User: The target is a Cse2 family CRISPR-associated protein from Micromonosporaceae.

Target sequence: MSTEIEERPSDRFARRVTERCRRDRGQRAALRRGLRRPPEQAHTMHAVVAPLLSASVTQEHEYAHYAVAAMIAASVRDRPNVEPTDVEPTNVTDAEQVAAADADITPHNRPNLGQSLAWAVCRPGLGRRAMNRANAEKRLHLLVRQGYPGVYQHLAGVVRHLATVEVQVSWGQLLDDLCQWRYRRDQVAKRWLQSYYRTLHEADRRAEQQKDNPSLEEPA

Starting minibinder: SSNSILFQPEFQEFFFEDFYVDLDYRGIGKKKATKETFKEFFEEEGFDDEDDLDRLWKKFKKKYLN

This is the structural model for those sequences.
């Protein structure tokens, strides 16, 4: 019997939600209507999300799952969206280039939101305008100061900005971090901020090395 | 409620930036910053109070389109 690496429950949840959004526009719309709403006010989401949760889920974990599901639904098919056809093949190539640019990220290496925000500053998707560095920093600090459950009012906007500049977000890592928000927010905030600054520092160091040795730069 | 985070000054500016980023992503450009596209964006973001959106549009127009 071979040893198999088990999928994390948070990654499984995110995968299952993503699959449903891609297969069924009605279920995607139902999830999207709960954006920024607590589960008690997200009645269109229950048919999709409730079967995916344990009956014993805590209130704060339930909120995290509903919020992530709504954000996935808002992000899966935003625009300019269309399923690739023979009419416009260039968007398919861009998606493949984004995936290749993330080759350093393995199935076991999941970026947190701080790392994703740093990427919005230093390596946005092809053709996308980078997020302003000072604004990204200010927005991250403001976000991590939000308590439970107020963070959910601010989080969707950050996530939408990341999707718009085509930066990778790990829904499973975000879900795990949000499940810790009520009782371990300072630890989550520390990890997000450290990842943000470390990622930008490494990008700045690499850019300085390319100034000193242009032959290390990729050909245009 | 009409006193959501949309009217907290620090957060409001991020929402206005997010709207412009969305227009750029869609290939529409800033010339298409209209009441219709503005309200559509915020409705997609989960803000559905029409009075709030009308008030917010007035502030956006005054700050960025005049």
């Amino acid at each position: 019997m071979s040893t198999e690496i088990e999928e994390r429950p948070s990654d499984r949840f995110a995968r299952r939600v993503t699959e449903r959004c891609r297969r069924d526009r009605g279920q995607r719309a139902a999830l999207r209507r709960g954006l920024r709403r607590p589960p008690e006010q997200a009645h269109t989401m229950h048919a999709v999300v409730a079967p995916l949760l344990s009956a014993s889920v805590t209130q704060e974990h339930e909120y995290a799952h509903y919020a992530v599901a709504a954000m996935i639904a808002a992000s899966v098919r935003d625009r300019p969206n269309v399923e690739p056809t023979d009419v416009e093949p260039t968007n398919v190539t861009d998606a493949e280039q984004v995936a290749a640019a993330d080759a350093d990220i393995t199935p076991h290496n999941r970026p947190n939101l701080g790392q994703s925000l740093a990427w919005a500053v230093c390596r946005p998707g092809l053709g996308r305008r980078a997020m302003n560095r000072a604004n990204a920093e200010k927005r991250l600090h403001l976000l991590v100061r939000q308590g439970y459950p107020g963070v959910y009012q601010h989080l969707a906007g950050v996530v939408r900005h990341l999707a718009t500049v085509e930066v990778q977000v790990s829904w499973g890592q975000l879900l795990d971090d949000l499940c810790q928000w009520r009782y371990r927010r300072d630890q989550v905030a520390k990890r997000w901020l450290q990842s943000y600054y470390r990622t930008l520092h490494e990008a700045d160091r690499r850019a300085e090395q390319q100034k000193d040795n242009p032959s290390l730069e990729e050909p245009a | 409620s009409s006193n959501s985070i949309l009217f907290q000054p620090e957060f409001q500016e991020f929402f206005f930036e997010d709207f412009y980023v969305d227009l750029d992503y869609r290939g529409i450009g800033k010339k298409k910053a209209t009441k219709e596209t503005f309200k559509e964006f915020f409705e997609e973001e989960g803000f559905d109070d029409e009075d709030d959106l009308d008030r917010l549009w007035k502030k956006f127009k005054k700050k960025y389109l005049n």

Reply: All structures and outcomes here are a model's predictions, unverified by measurement.

User: What does E44→K + D48→E do? The binder's E44 forms salt bridges with target R32 and R160, and its D48 with target R37.

Reply: The variant ranks about level with the starting design, which remains the template. E48 keeps the R37 bridge, while K44 only grazes target L35. Binder Y25 gains a hydrogen bond to target R77. The E44 bridges appear dispensable here.

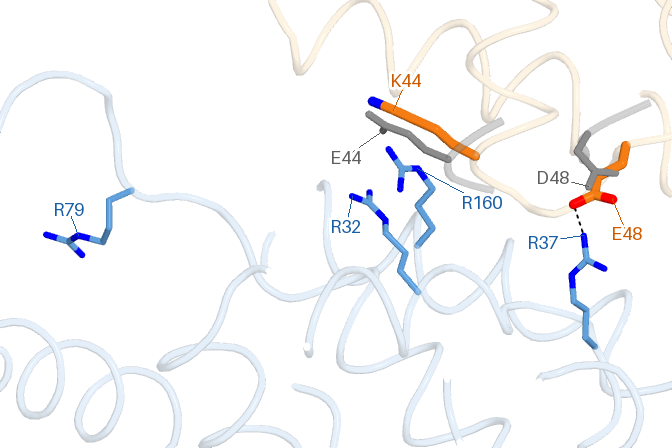
E44→K + D48→E, with old side chains gray, new ones orange, and target R32, R37 and R160 blue. Dashes in these pictures mark polar contacts in a single prediction; the discussion ignores those that don't recur across predictions.

User: And V21→L + D24→E + Y25→P in helix 2? V21 rests against target H161 and T164, D24 has no steady partner, and Y25 contacts target R79, P80, R128 and T164.

Reply: Predicted affinity is essentially unchanged, so the template stays. L21 keeps valine's partners and P25 loses tyrosine's. New salt bridges, from E24 to target R129 and binder E10 to target R145, may offset that loss.

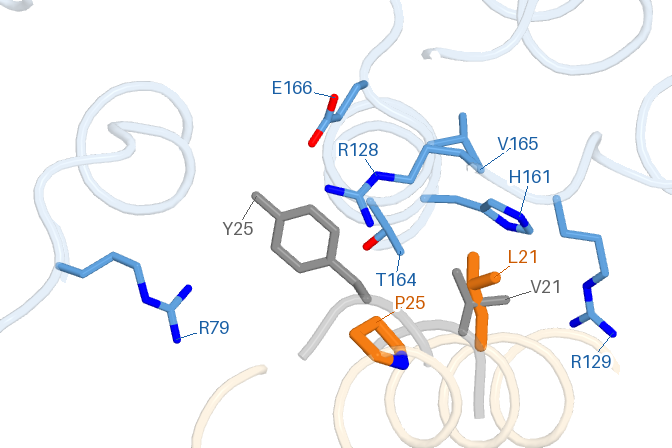
Y25→P + V21→L near target R79, R128, H161 and T164.

User: What about E44→A + F47→A? E44 pairs with target R32 and R160, and the loop residue F47 lies against target R36.

Reply: This variant ranks far lower, and its placement on the target is uncertain. Since lysine is tolerated at 44, losing the aromatic ring against R36 is the likelier cause, though neither alanine is tested alone.

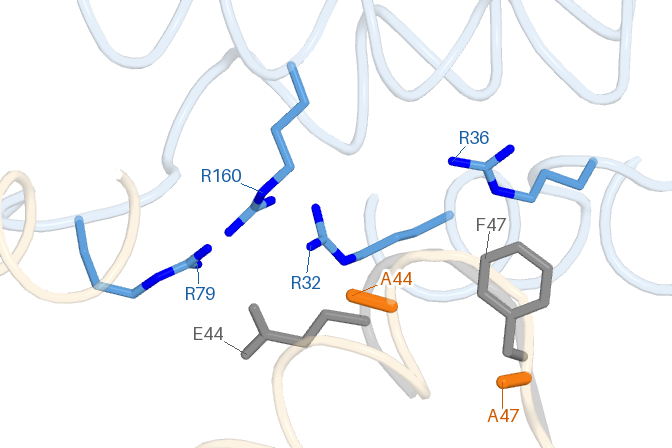
E44→A + F47→A laid onto the template's pose, with target R32, R36 and R160.

User: Next is F11→V + F41→D. F11 touches target L142 and H154, and F41, in helix 3, touches target R160.

Reply: The ranking hardly moves, and neither replacement is kept. V11 only brushes those partners, while D41 forms a salt bridge with R160 as binder E44 loses its own. One acid may simply stand in for another.

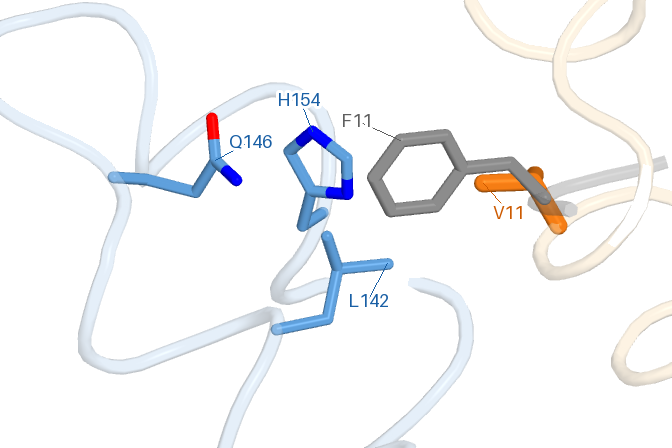
F11→V beside target L142, Q146 and H154.

User: How does E10→I + F15→Y + E17→D fare? In helix 2, E10 meets target L142, F15 meets target R36, and E17 hydrogen-bonds to target N135.

Reply: It underperforms in silico, with no reliable pose to interpret. The shorter D17 might fail to reach N135, but any of these replacements could be responsible.

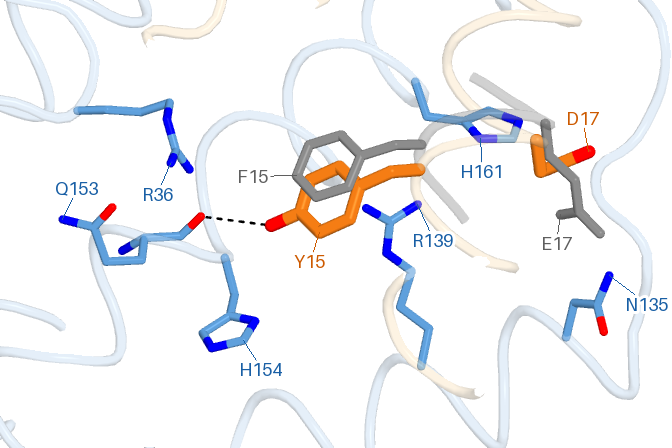
F15→Y + E17→D with target R36, N135 and R139.

User: What happens with R26→E? The binder's R26, in helix 2, sits near the like charge of target R160.

Reply: Predicted affinity is lower. E26 forms a salt bridge with target R77 and removes an apparent repulsion, so the contacts do not explain the decline.

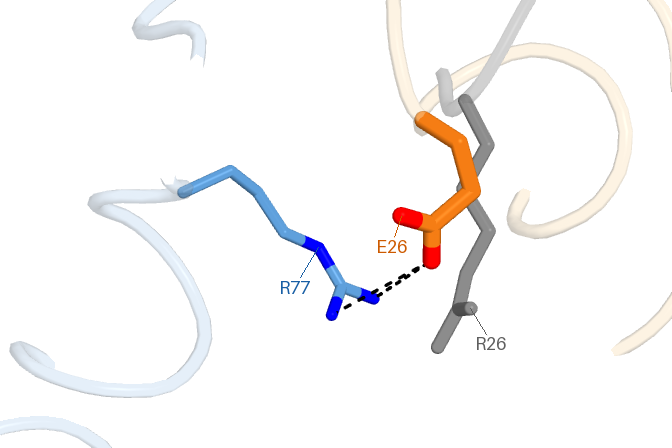
R26→E near target R77, with the old binder laid onto the new pose.

User: Consider Y25→L + E45→Y. Y25 nestles against target R79, P80, R128 and T164. E45, in helix 3, forms salt bridges with target R36 and R160.

Reply: The pair ranks lower and has no dependable binding geometry. Y25 is lost without net cost in the proline variant, so suspicion falls on removing the acid between two arginines, although leucine could contribute.

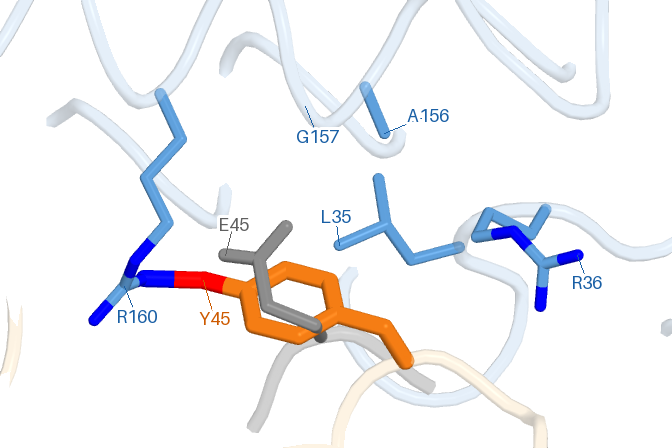
E45→Y among target L35, R36, G157 and R160.

User: And V21→N + F41→D? V21 contacts target H161 and T164, and F41 contacts target R160.

Reply: In silico it underperforms, and the model cannot place it confidently. D41 and L21 each appear in neutral variants, suggesting that polar asparagine suits this spot less than a hydrophobic side chain does.

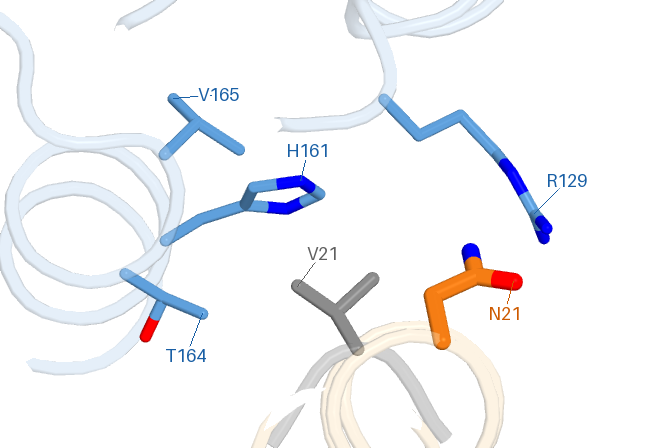
V21→N laid onto the template's pose, near target H161, T164 and V165.

User: What does S2→L do? S2, in helix 1, makes no lasting target contact.

Reply: It outperforms the starting design in silico and becomes the template. L2 settles against target R36 and Q153, and the backbone of binder E44 gains a hydrogen bond to target R32. Leucine probably covers surface that serine is too small to reach.

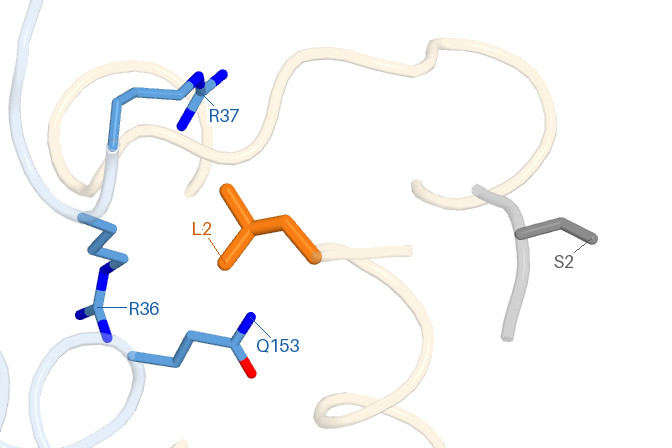
S2→L with target R36, R37 and Q153, the old binder laid onto the new pose.

User: How about S4→E + D22→E? S4, in helix 1, has no regular partner, while D22, in helix 2, pairs with target R160.

Reply: Predicted affinity is higher, and both replacements carry forward. E22 keeps the salt bridge, and E4 makes no steady contact. Longer reach at 22 could help, as could extra negative charge near an arginine-rich surface, but the effects are not separated.

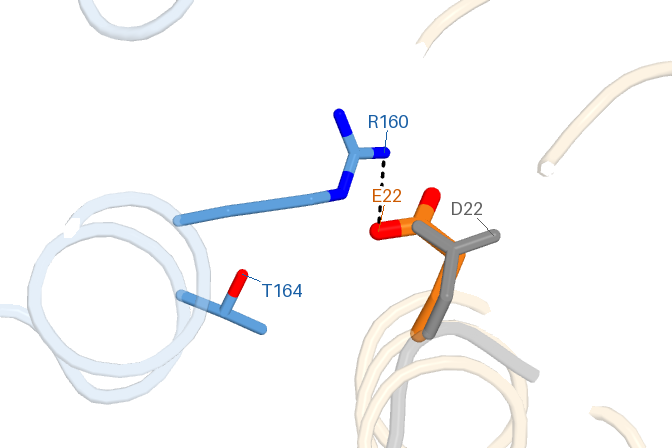
D22→E beside target R160 and T164.

User: What of F14→Q? In this template, F14 on helix 2 lies against target K138, R139 and L142.

Reply: That replacement ranks lower. Q14 retains only R139, and binder E17 loses contact with target H161. The ring likely covers the leucine and the nonpolar stems of the basic residues better than a polar amide can.

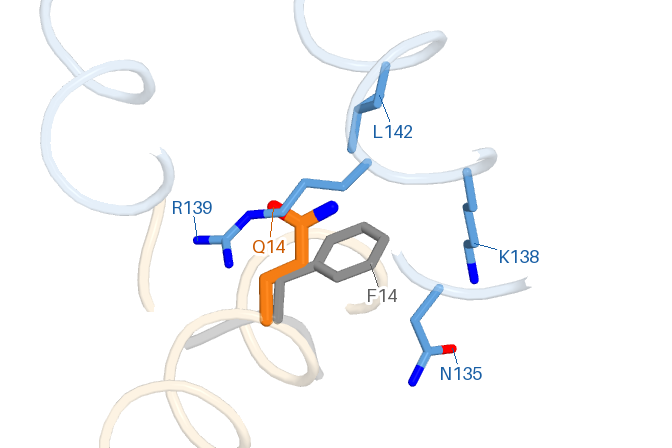
F14→Q with target K138, R139 and L142.

User: And F14→Y + D24→E + T34→N? F14 covers that same patch, D24 now pairs with target R129, and the loop residue T34 has no stable contact.

Reply: Predicted affinity is far lower. Y14 touches only R139, and neither E24 nor N34 engages the target. E24 appears earlier without net harm, so the added hydroxyl at 14 is a plausible but unproven cause.

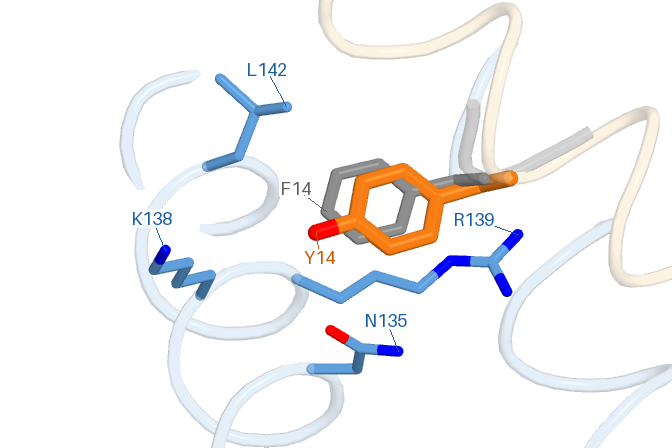
F14→Y against target N135, K138, R139 and L142.

User: What follows from F42→Y + E44→L + R55→K? E44's backbone hydrogen-bonds to target R32. F42 in helix 3 and R55 in helix 4 have no consistent target contacts.

Reply: The variant ranks higher and is the new template. L44 lightly touches target R32, L35 and R160, while Y42 and K55 stay unengaged. Binder D18 gains a hydrogen bond to target H161, but some packing disappears, including binder L2 against target Q153. The contacts offer no clear explanation, and no single replacement can take the credit.

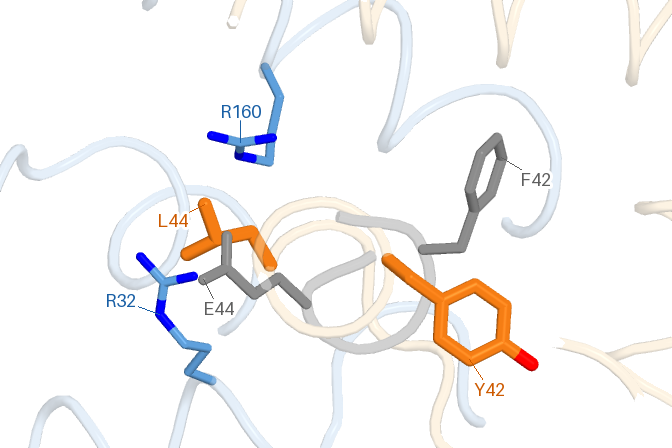
E44→L + F42→Y with target R32 and R160.

User: How does F14→Y + E17→S + E22→D compare? F14 rests on target K138, R139 and L142, E17 hydrogen-bonds to target N135, and E22 bridges target R77 and R160.

Reply: It underperforms in silico by a wide margin. Y14 touches R139 and L142 and hydrogen-bonds to the R139 backbone, but loses K138. S17 and D22 lose their partners, probably for lack of reach. Each change may contribute.

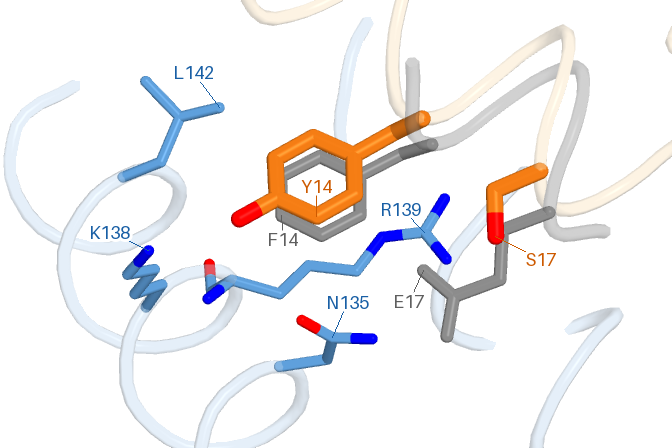
F14→Y + E17→S near target N135, K138, R139 and L142.

User: What about L2→S + D24→E + L44→E? L2 leans on target R36, D24 pairs with target R129, and L44 skims target R32, L35 and R160.

Reply: It ranks lower, so the template stands. S2 only grazes target Q153, E24 keeps the R129 bridge, and E44 forms one with R160. Lost packing on R36 is a likely reason, given the benefit of S2→L alone, though the other replacements may matter.

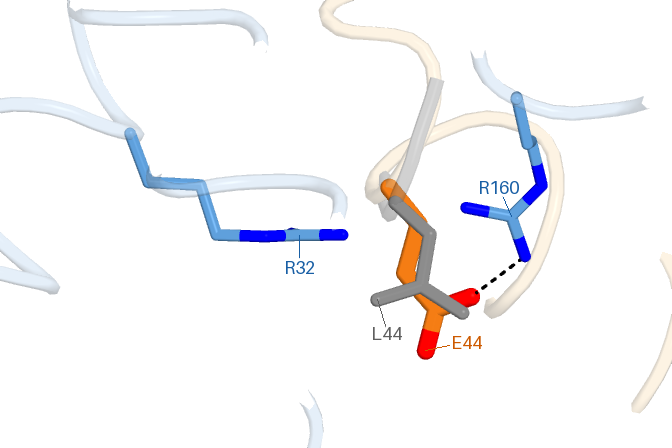
L44→E beside target R32 and R160.

User: Which design is best overall, and what does this target want from a binder?

Reply: The best carries S2→L + S4→E + D22→E + F42→Y + E44→L + R55→K. It ranks far higher than the start, with a confidently predicted interface.

Its sequence: SLNEILFQPEFQEFFFEDFYVELDYRGIGKKKATKETFKEFYELEGFDDEDDLDKLWKKFKKKYLN

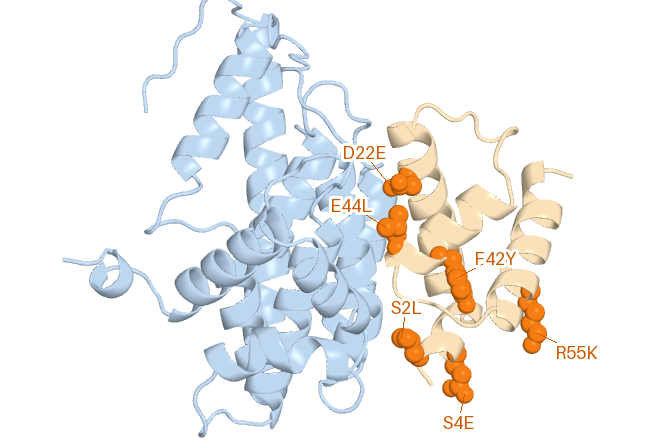
The final complex, with the target pale blue, the binder pale orange, and side chains that differ from the start as orange spheres.

The predictions favor acids that reach the target's many arginines. Naming the binder residue first, E10 pairs with R145, D18 with R139, E22 with R77 and R160, D24 with R129, E45 with R36 and R160, and D48 with R37. Binder E17 adds a hydrogen bond to target N135.

They also favor hydrophobic or aromatic side chains among those charges. In the same order, L2 and F47 cover R36, I5 meets Q153 and H154, F14 spans K138, R139 and L142, and V21 sits on H161 and T164. Leucine at 2 and phenylalanine at 14 have the most direct support, from single replacements.

They disfavor glutamine at binder position 14 and glutamate at 26, where a new salt bridge is no guarantee of improvement. Less certainly, because the changes come in combinations, they argue against tyrosine at 14, asparagine at 21, shorter side chains at 17 and 22, and removing the acid at 45 or the ring at 47.